# Substitutions in a nanobody against a LytTR-type domain

The starting design was a 116-residue nanobody directed at an HTH LytTR-type domain-containing protein from Spirosomataceae.

Target sequence: MKKIRIGGHLFAQPKKLLRLEADVNYTHIYYKDGRYVYVATTLGKLESRLKEHGFYRVDRGTVVNVDSIKSYRKVGSCLKAKLSNDLEVNVSKRRVKAFLELSSALAS

Starting nanobody: QVQLVESGGGLVQPGGRLRLSCAASGFTSPIALAQWYRQSPGTERELVAAIAYEDGFTDYGDSVKGRFTISRDNAKTTVYLEMNSLKPEDTATYYCSARAEYEAYWGRGTQVTVSS

Co-folded model of the target and the binder:
């Protein structure tokens, strides 16, 4: 089971994470099972550690686990993706193609 | 067993048209997203077209926009790619992909060759 560092001496298995939200130099980390932690590690650093684990930065402040997307729909020029807990996130127009490509690559 | 089977490929002259089909079977959950990809030897696989099942949203690769159309049948068991104004640069193996219930599946591909 691969773990990554998320802050201090705290580690997480990427497959258990749902989404991450930036708060300046801190990050809100939400687990698939509803757990939550708040860490003094930036979203950019966490994004880098999670890049090979199927996470995608959908806008300036949000990184999502693509394996948790259950549906897709258009709103204006953006794509909305619904996560397994029914929360929706916006994917900006310029990121839609890469987001869709990642959605297919993680199935195997 | 989930299965995606592409058909409709072949040899066609420049300016011609083809219609690809992707027959989906064995899914126990609704398809959320279907896509067509293509790959030529020595290149990376590229996204050609996508359709989101919730609202019918479509998106296309820049090189095919205006020439190709992705669609699905009313039963949502078959995904299509209508290809018009074909160019030699469209020569590739075309792959269907579908995502349902957090997993994505791929077909084996169908060859399209555009040559004079």
């Amino acid at each position: 089971m691969k773990k990554i560092r998320i802050g201090g001496h705290l580690f997480a298995q990427p497959k258990k994470l749902l989404r991450l939200e930036a708060d300046v130099n801190y990050t809100h980390i939400y687990y698939k099972d509803g757990r939550y932690v708040y860490v003094a590690t930036t979203l950019g650093k966490l994004e880098s550690r999670l890049k090979e684990h199927g996470f995608y930065r959908v806008d300036r402040g949000t990184v999502v686990n693509v394996d948790s997307i259950k549906s897709y729909r258009k709103v204006g020029s953006c794509l909305k993706a619904k996560l397994s807990n029914d929360l929706e996130v916006n994917v900006s127009k310029r990121r839609v193609k890469a987001f869709l490509e990642l959605s297919s690559a993680l199935a195997s | 067993q989930v299965q995606l089977v592409e058909s409709g490929g072949g040899l066609v002259q420049p300016g011609g048209r083809l219609r690809l089909s992707c027959a989906a079977s064995g899914f126990t959950s609704p398809i959320a997203l279907a896509q067509w990809y293509r790959q030529s030897p020595g290149t990376e696989r590229e996204l050609v077209a996508a359709i989101a099942y919730e609202d019918g949203f479509t998106d296309y690769g820049d090189s095919v926009k205006g020439r190709f159309t992705i669609s699905r049948d009313n039963a949502k068991t078959t995904v299509y790619l209508e290809m018009n104004s074909l160019k030699p640069e469209d020569t590739a193996t075309y792959y269907c992909s579908a995502r349902a219930e957090y997993e994505a599946y791929w077909g084996r591909g169908t060859q399209v060759t555009v040559s004079s």

Numbering runs sequentially along each chain, with no antibody scheme. All structures and outcomes here came from computer prediction, not experiment.

The nanobody lay across a target strand (K70 to K74) and a helix near the C-terminus. Its A32, L33, A52 and R99 gathered around target Y72, while its Q35, Y37, S97 and W106 hydrogen-bonded to target S104. Each mutant was built from, and compared with, the best design so far, called the incumbent.

## S29->D, E101->P and Y102->F

The binder's S29 and E101 had no steady contacts, while its Y102 lay against target S68, I69, K70 and S84. This mutant ranked far worse and could not be placed reliably on the target. Any of the substitutions could have been responsible.

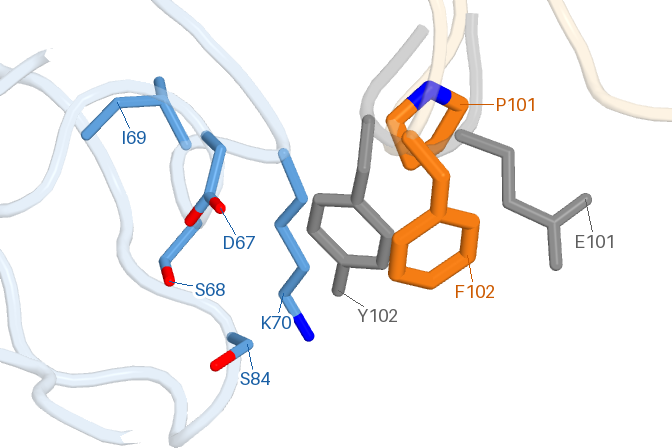
Y102->F and E101->P overlaid on the earlier pose near target D67 to K70 and S84, with old side chains gray, new ones orange and target residues blue. Each close-up shows one of several predicted models, with close polar atoms joined by dashes; the text follows the consensus of the predictions, so the two can differ.

## Y102->W

The same CDR3 tyrosine was changed alone, to tryptophan. The ranking fell steeply, and no dependable pose emerged. The larger ring may not have fitted beside target S68 to K70.

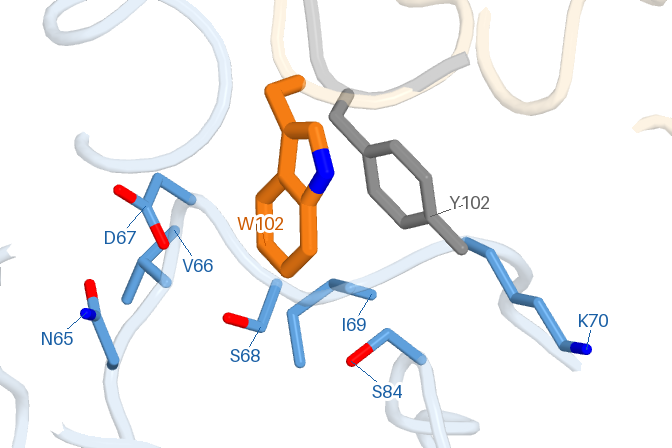
Y102->W overlaid on the earlier pose, beside target N65 to K70 and S84.

## D59->N and Y102->R

Here the Y102 substitution accompanied one at CDR2's D59, which formed a salt bridge with target K97. The mutant ranked far worse, its position uncertain. Losing the charge pair or putting arginine near target K70 could each have hurt.

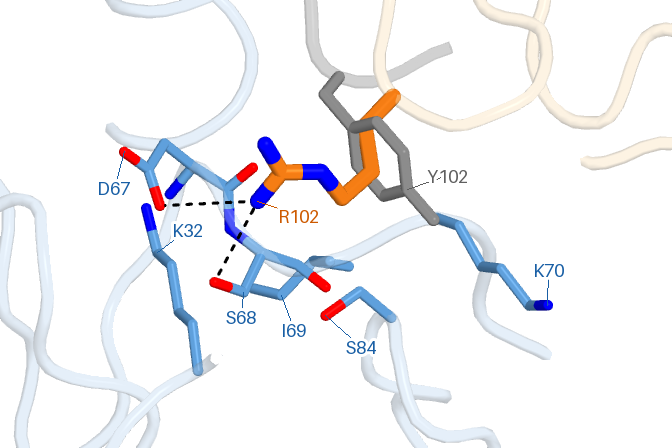
Y102->R with target K32, D67 to K70 and S84.

## D55->S and F57->W

In CDR2, D55 touched target R73 and hydrogen-bonded to the K74 backbone, while F57 rested on target K74 and L79. The ranking hardly moved, so the incumbent stayed. Serine bonded to the target's Y72 backbone instead, and tryptophan also reached target V96 and L100. Losses elsewhere, including binder Q35's bond to target S104, may have offset the gains.

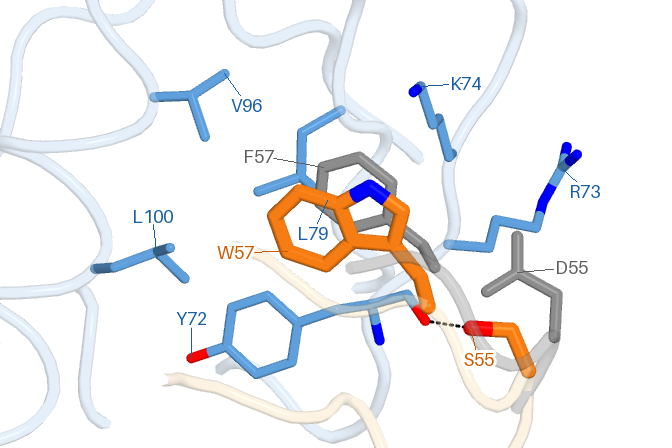
F57->W and D55->S with target Y72 to K74, L79, V96 and L100.

## E54->R, F57->R and Y102->F

The binder's E54 hydrogen-bonded to target S71 and touched R73. It was replaced together with the aromatics on target K74 and S68. The result ranked far worse, without a credible pose. The arginines may have been repelled by target R73 and K74, though Y102->F confounded that reading.

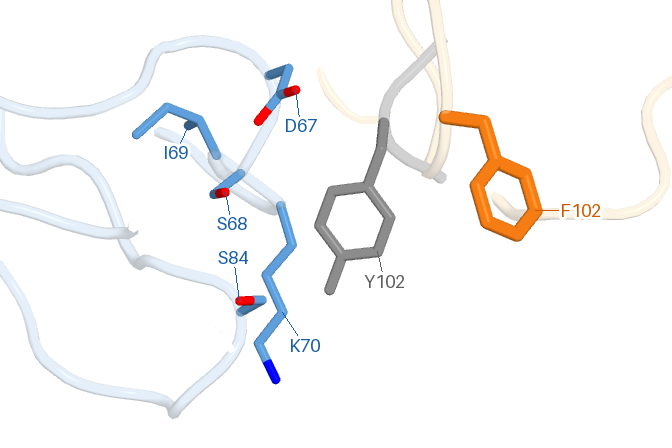
Y102->F overlaid on the earlier pose, near target D67 to K70 and S84.

## Q35->R

CDR1's Q35 hydrogen-bonded to target S104 and the L100 backbone. Arginine ranked far worse and left the complex poorly defined. A long, charged side chain probably could not be accommodated so close to the helix.

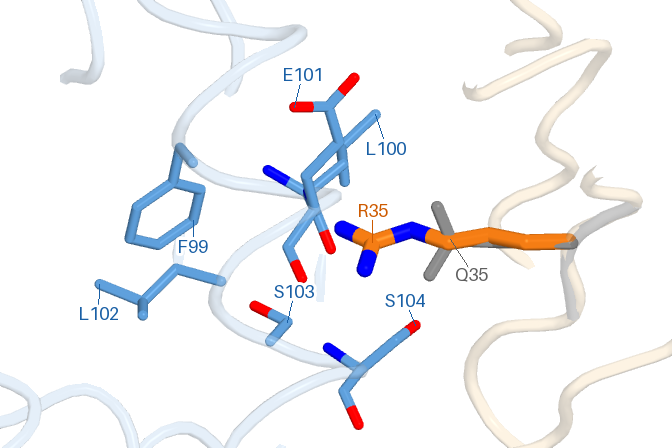
Q35->R overlaid on the earlier pose, facing target F99 to S104.

## A50->L

CDR2's A50 only grazed target L100. Leucine ranked far better, and this mutant became the incumbent. L50 now packed against target L100, as did binder F57, although binder W106 lost hold of target S104. The larger hydrophobic side chain probably filled a gap and shielded the target's leucine from water.

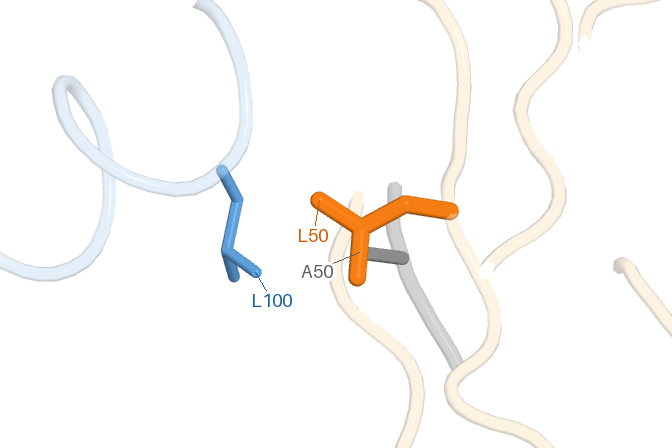
A50->L with target L100.

## D55->Q

The binder's D55 still touched target R73 and bonded to the K74 backbone. With glutamine, the design ranked far worse. Q55 kept both interactions and added packing on target K74, but binder A52 and E54 lost their packing on target Y72 and R73, respectively. The longer side chain may have unsettled its neighbours in this version of CDR2.

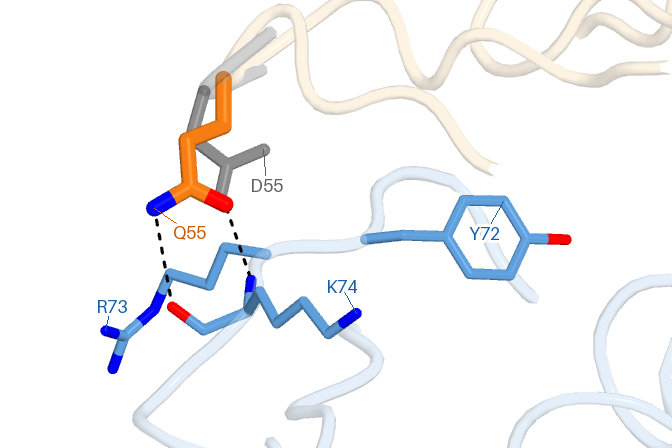
D55->Q with target Y72, R73 and K74.

## A52->L, S97->M and E101->P

In the incumbent, A52 touched target Y72, S97 merely brushed target S104 and A107, and E101 lay against target K70 and S84. The mutant ranked better, and all three substitutions were carried forward. L52 reached target Y72, R73 and L100, M97 covered target S103, S104 and A107, and P101 kept target K70. Binder W106 also regained target S104 and formed a backbone bond with S108. Fuller hydrophobic packing plausibly helped, but no single substitution could be credited.

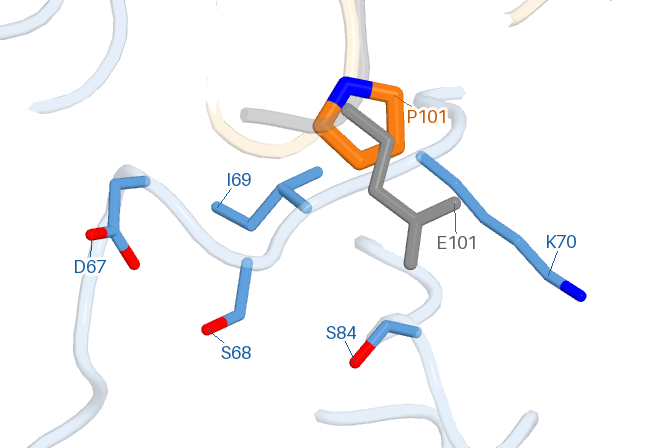
E101->P with target D67 to K70 and S84.

## D55->Q alongside L52

Glutamine again replaced the aspartate beside target R73 and K74, now in the new incumbent. This time the ranking was essentially unchanged, and the substitution was not kept. Q55 made the same contacts as in the earlier mutant, while binder L52 lost target R73 but held Y72. The earlier penalty apparently depended on the surrounding sequence.

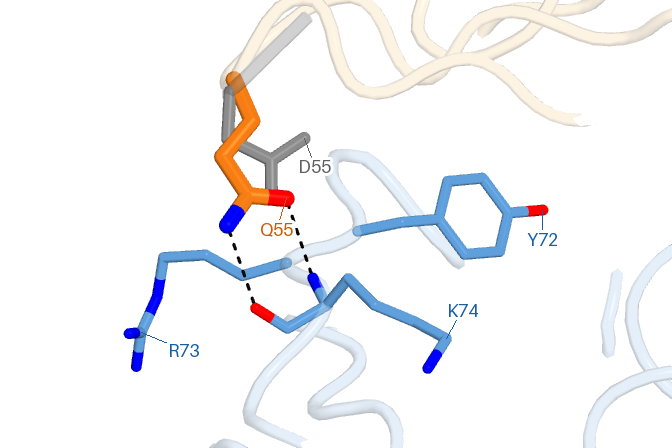
D55->Q with target Y72 to K74.

## Y102->N

By now the binder's Y102 packed against target K32, D67 and S68, with hydrogen bonds to S84 and the D67 backbone. Asparagine ranked about level with the incumbent, which was retained. N102 kept the backbone bond and hydrogen-bonded to target K32. In this background the ring seemed dispensable, perhaps because polar contacts compensated.

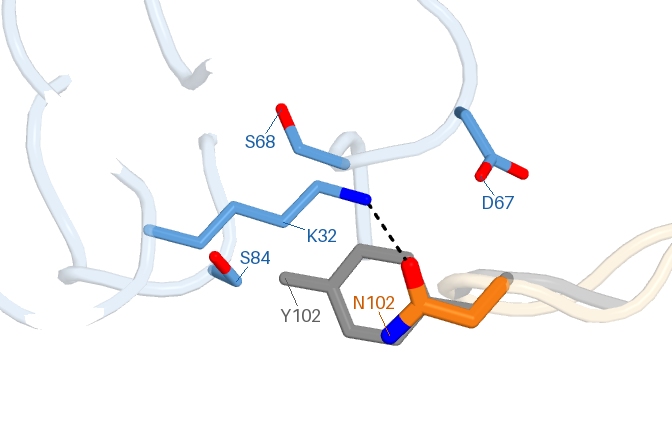
Y102->N with target K32, D67, S68 and S84.

## L52->D

The binder's L52 sat against target Y72, R73 and L100. Aspartate ranked far worse, and no trustworthy pose was found. Burying a charge beside target Y72 and L100 was probably costly, even with R73 nearby.

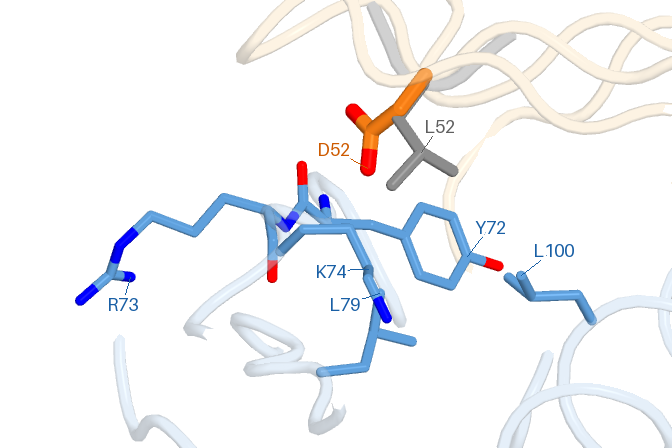
L52->D overlaid on the earlier pose, among target Y72 to K74, L79 and L100.

## L33->V, A104->I and Y105->T

The binder's L33 touched target Y72. Its A104 packed on target L106 and A107 and shared a backbone bond with S108, and its Y105 skimmed target A107 and S108. Together the substitutions ranked far worse, with no reliable placement. Isoleucine may have crowded the target's tail, but the effects could not be separated.

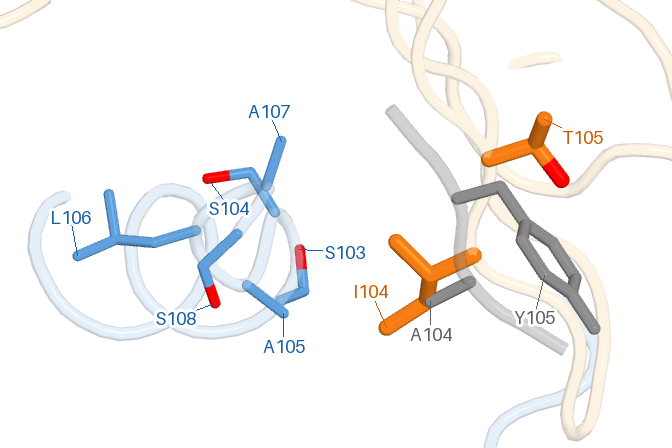
A104->I and Y105->T with target S103 to S108.

## F57->Y

The binder's F57 now rested only on target K74. Adding a hydroxyl made no real difference to the ranking, and phenylalanine stayed. Tyrosine made the same contact, suggesting that the hydroxyl found no useful partner.

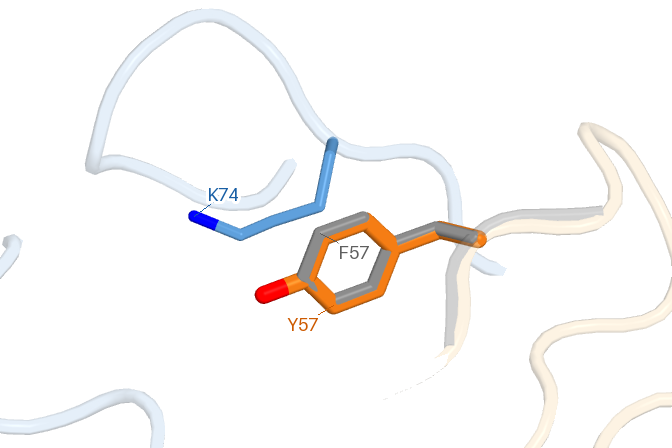
F57->Y with target K74.

## A32->M and P101->Q

The binder's A32 touched target K70 and Y72, and its P101 also met K70. This mutant ranked far worse. Both new residues kept those contacts, and methionine added target I69, but binder R99 lost its bonds to the target's D67 and I69 backbone. Added bulk or the loss of proline's rigidity may have displaced CDR3.

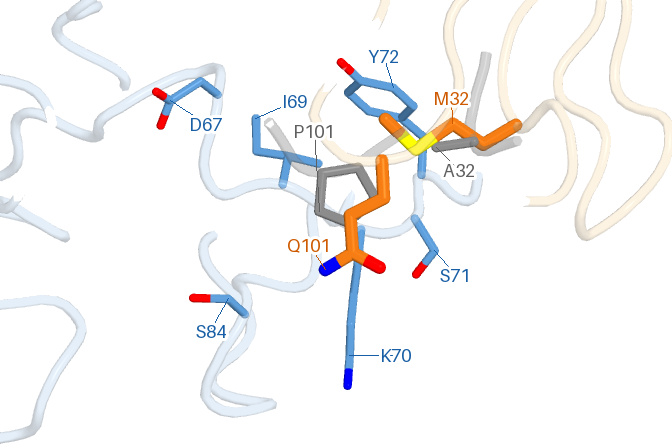
A32->M and P101->Q with target D67, I69 to Y72 and S84.

## E54->V and F57->M

The binder's E54 bonded to target S71 and packed on S71 and R73, while its F57 lay on target K74. The pair ranked far worse, leaving the binding mode unresolved. Valine could neither make that side-chain bond nor complement the basic strand, though losing the ring may also have mattered.

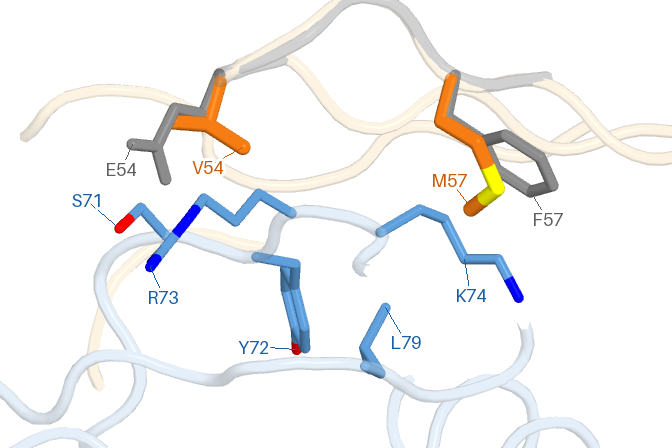
E54->V and F57->M overlaid on the earlier pose, along target S71 to K74 and L79.

## R99->Y

CDR3's R99 hydrogen-bonded to target Y72 and the backbone of V66, D67 and I69, and touched D67 and S103. Tyrosine ranked far worse and gave no convincing complex. Arginine can donate hydrogen bonds to several carbonyls at once, which a single hydroxyl presumably could not replace.

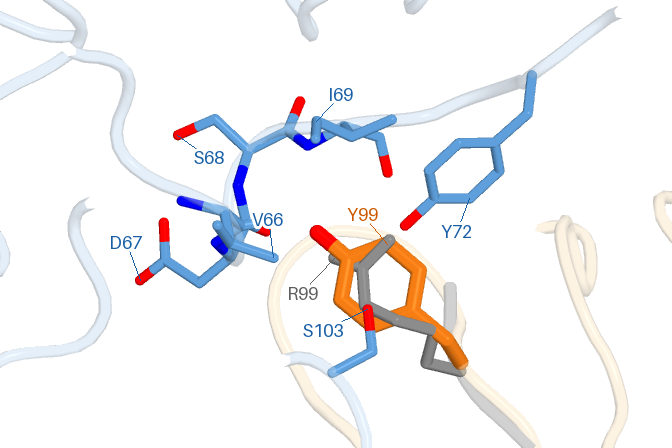
R99->Y overlaid on the earlier pose, near target V66 to I69, Y72 and S103.

## S29->F and L33->I

In CDR1, S29 had no lasting contact and L33 touched target Y72. The mutant ranked better and took over as incumbent. F29 still had no steady partner, whereas I33 reached target S103 as well as Y72. Binder Y37 and R99 gained bonds to the target's E101 and S103 backbone, respectively, while binder L52 lost target R73 and L100. Isoleucine may have fitted more snugly, but an indirect contribution from F29 remained possible.

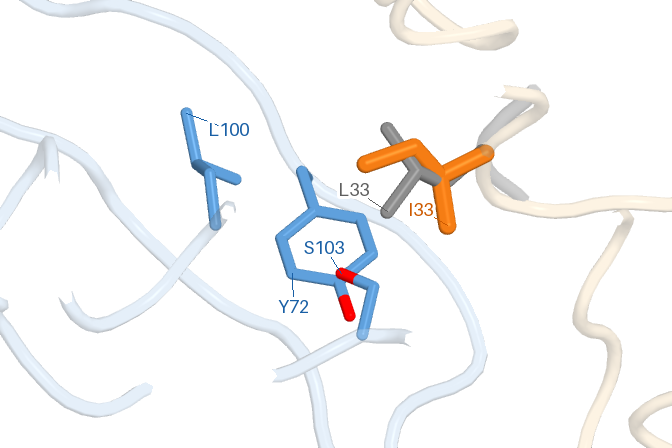
L33->I with target Y72, L100 and S103.

## L52->F, Y102->W and A104->V

The binder's L52 touched target Y72, its Y102 met target K32, D67, S68 and S84, and its A104 adjoined target A107 and S108. Enlarging all three gave a far worse ranking and an undetermined pose. Crowding was a plausible cause, consistent with the earlier result for Y102->W alone.

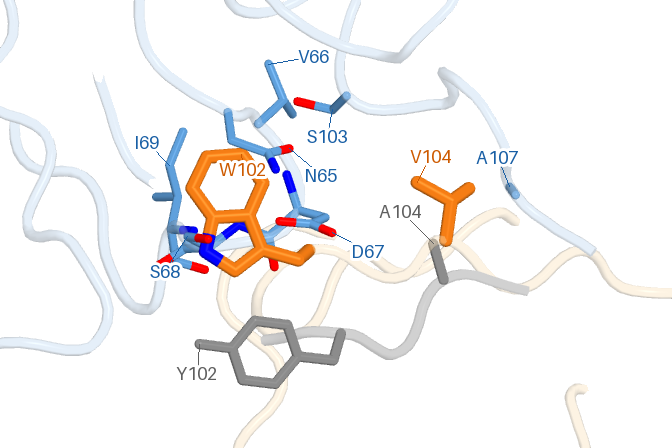
Y102->W and A104->V overlaid on the earlier pose, near target N65 to I69, S103 and A107.

## The final design and the target's preferences

The best design combined S29->F, L33->I, A50->L, A52->L, S97->M and E101->P. It ranked far better than the start and had a confidently predicted interface.

Final nanobody: QVQLVESGGGLVQPGGRLRLSCAASGFTFPIAIAQWYRQSPGTERELVALILYEDGFTDYGDSVKGRFTISRDNAKTTVYLEMNSLKPEDTATYYCMARAPYEAYWGRGTQVTVSS

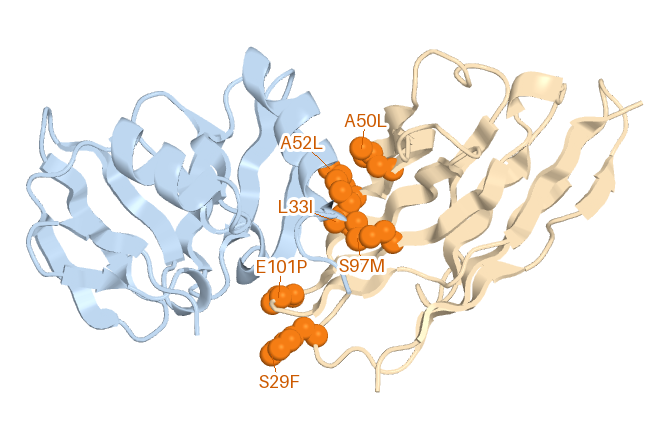
The whole final complex, with the target pale blue, the binder pale orange and side chains that differ from the start as orange spheres.

The predictions favored hydrophobic side chains over the target's Y72, L100 and S103 to A107. Leucine at binder position 50 had the clearest support, while the binder's I33, L52 and M97 helped only as parts of combinations.

They also favored keeping the binder's polar anchors: Q35 against the target helix, R99 bonding to target backbone, and probably E54 beside target S71 and R73. Binder position 57 tolerated different aromatic rings on target K74, and position 102 accepted tyrosine or, in a later background, asparagine.

The modelled interface disfavored arginine at binder position 35, aspartate at 52, tyrosine at 99 and tryptophan at 102. Glutamine at 55 brought no gain, and extra bulk at 32 or 104 was suspect, though tested only in combination.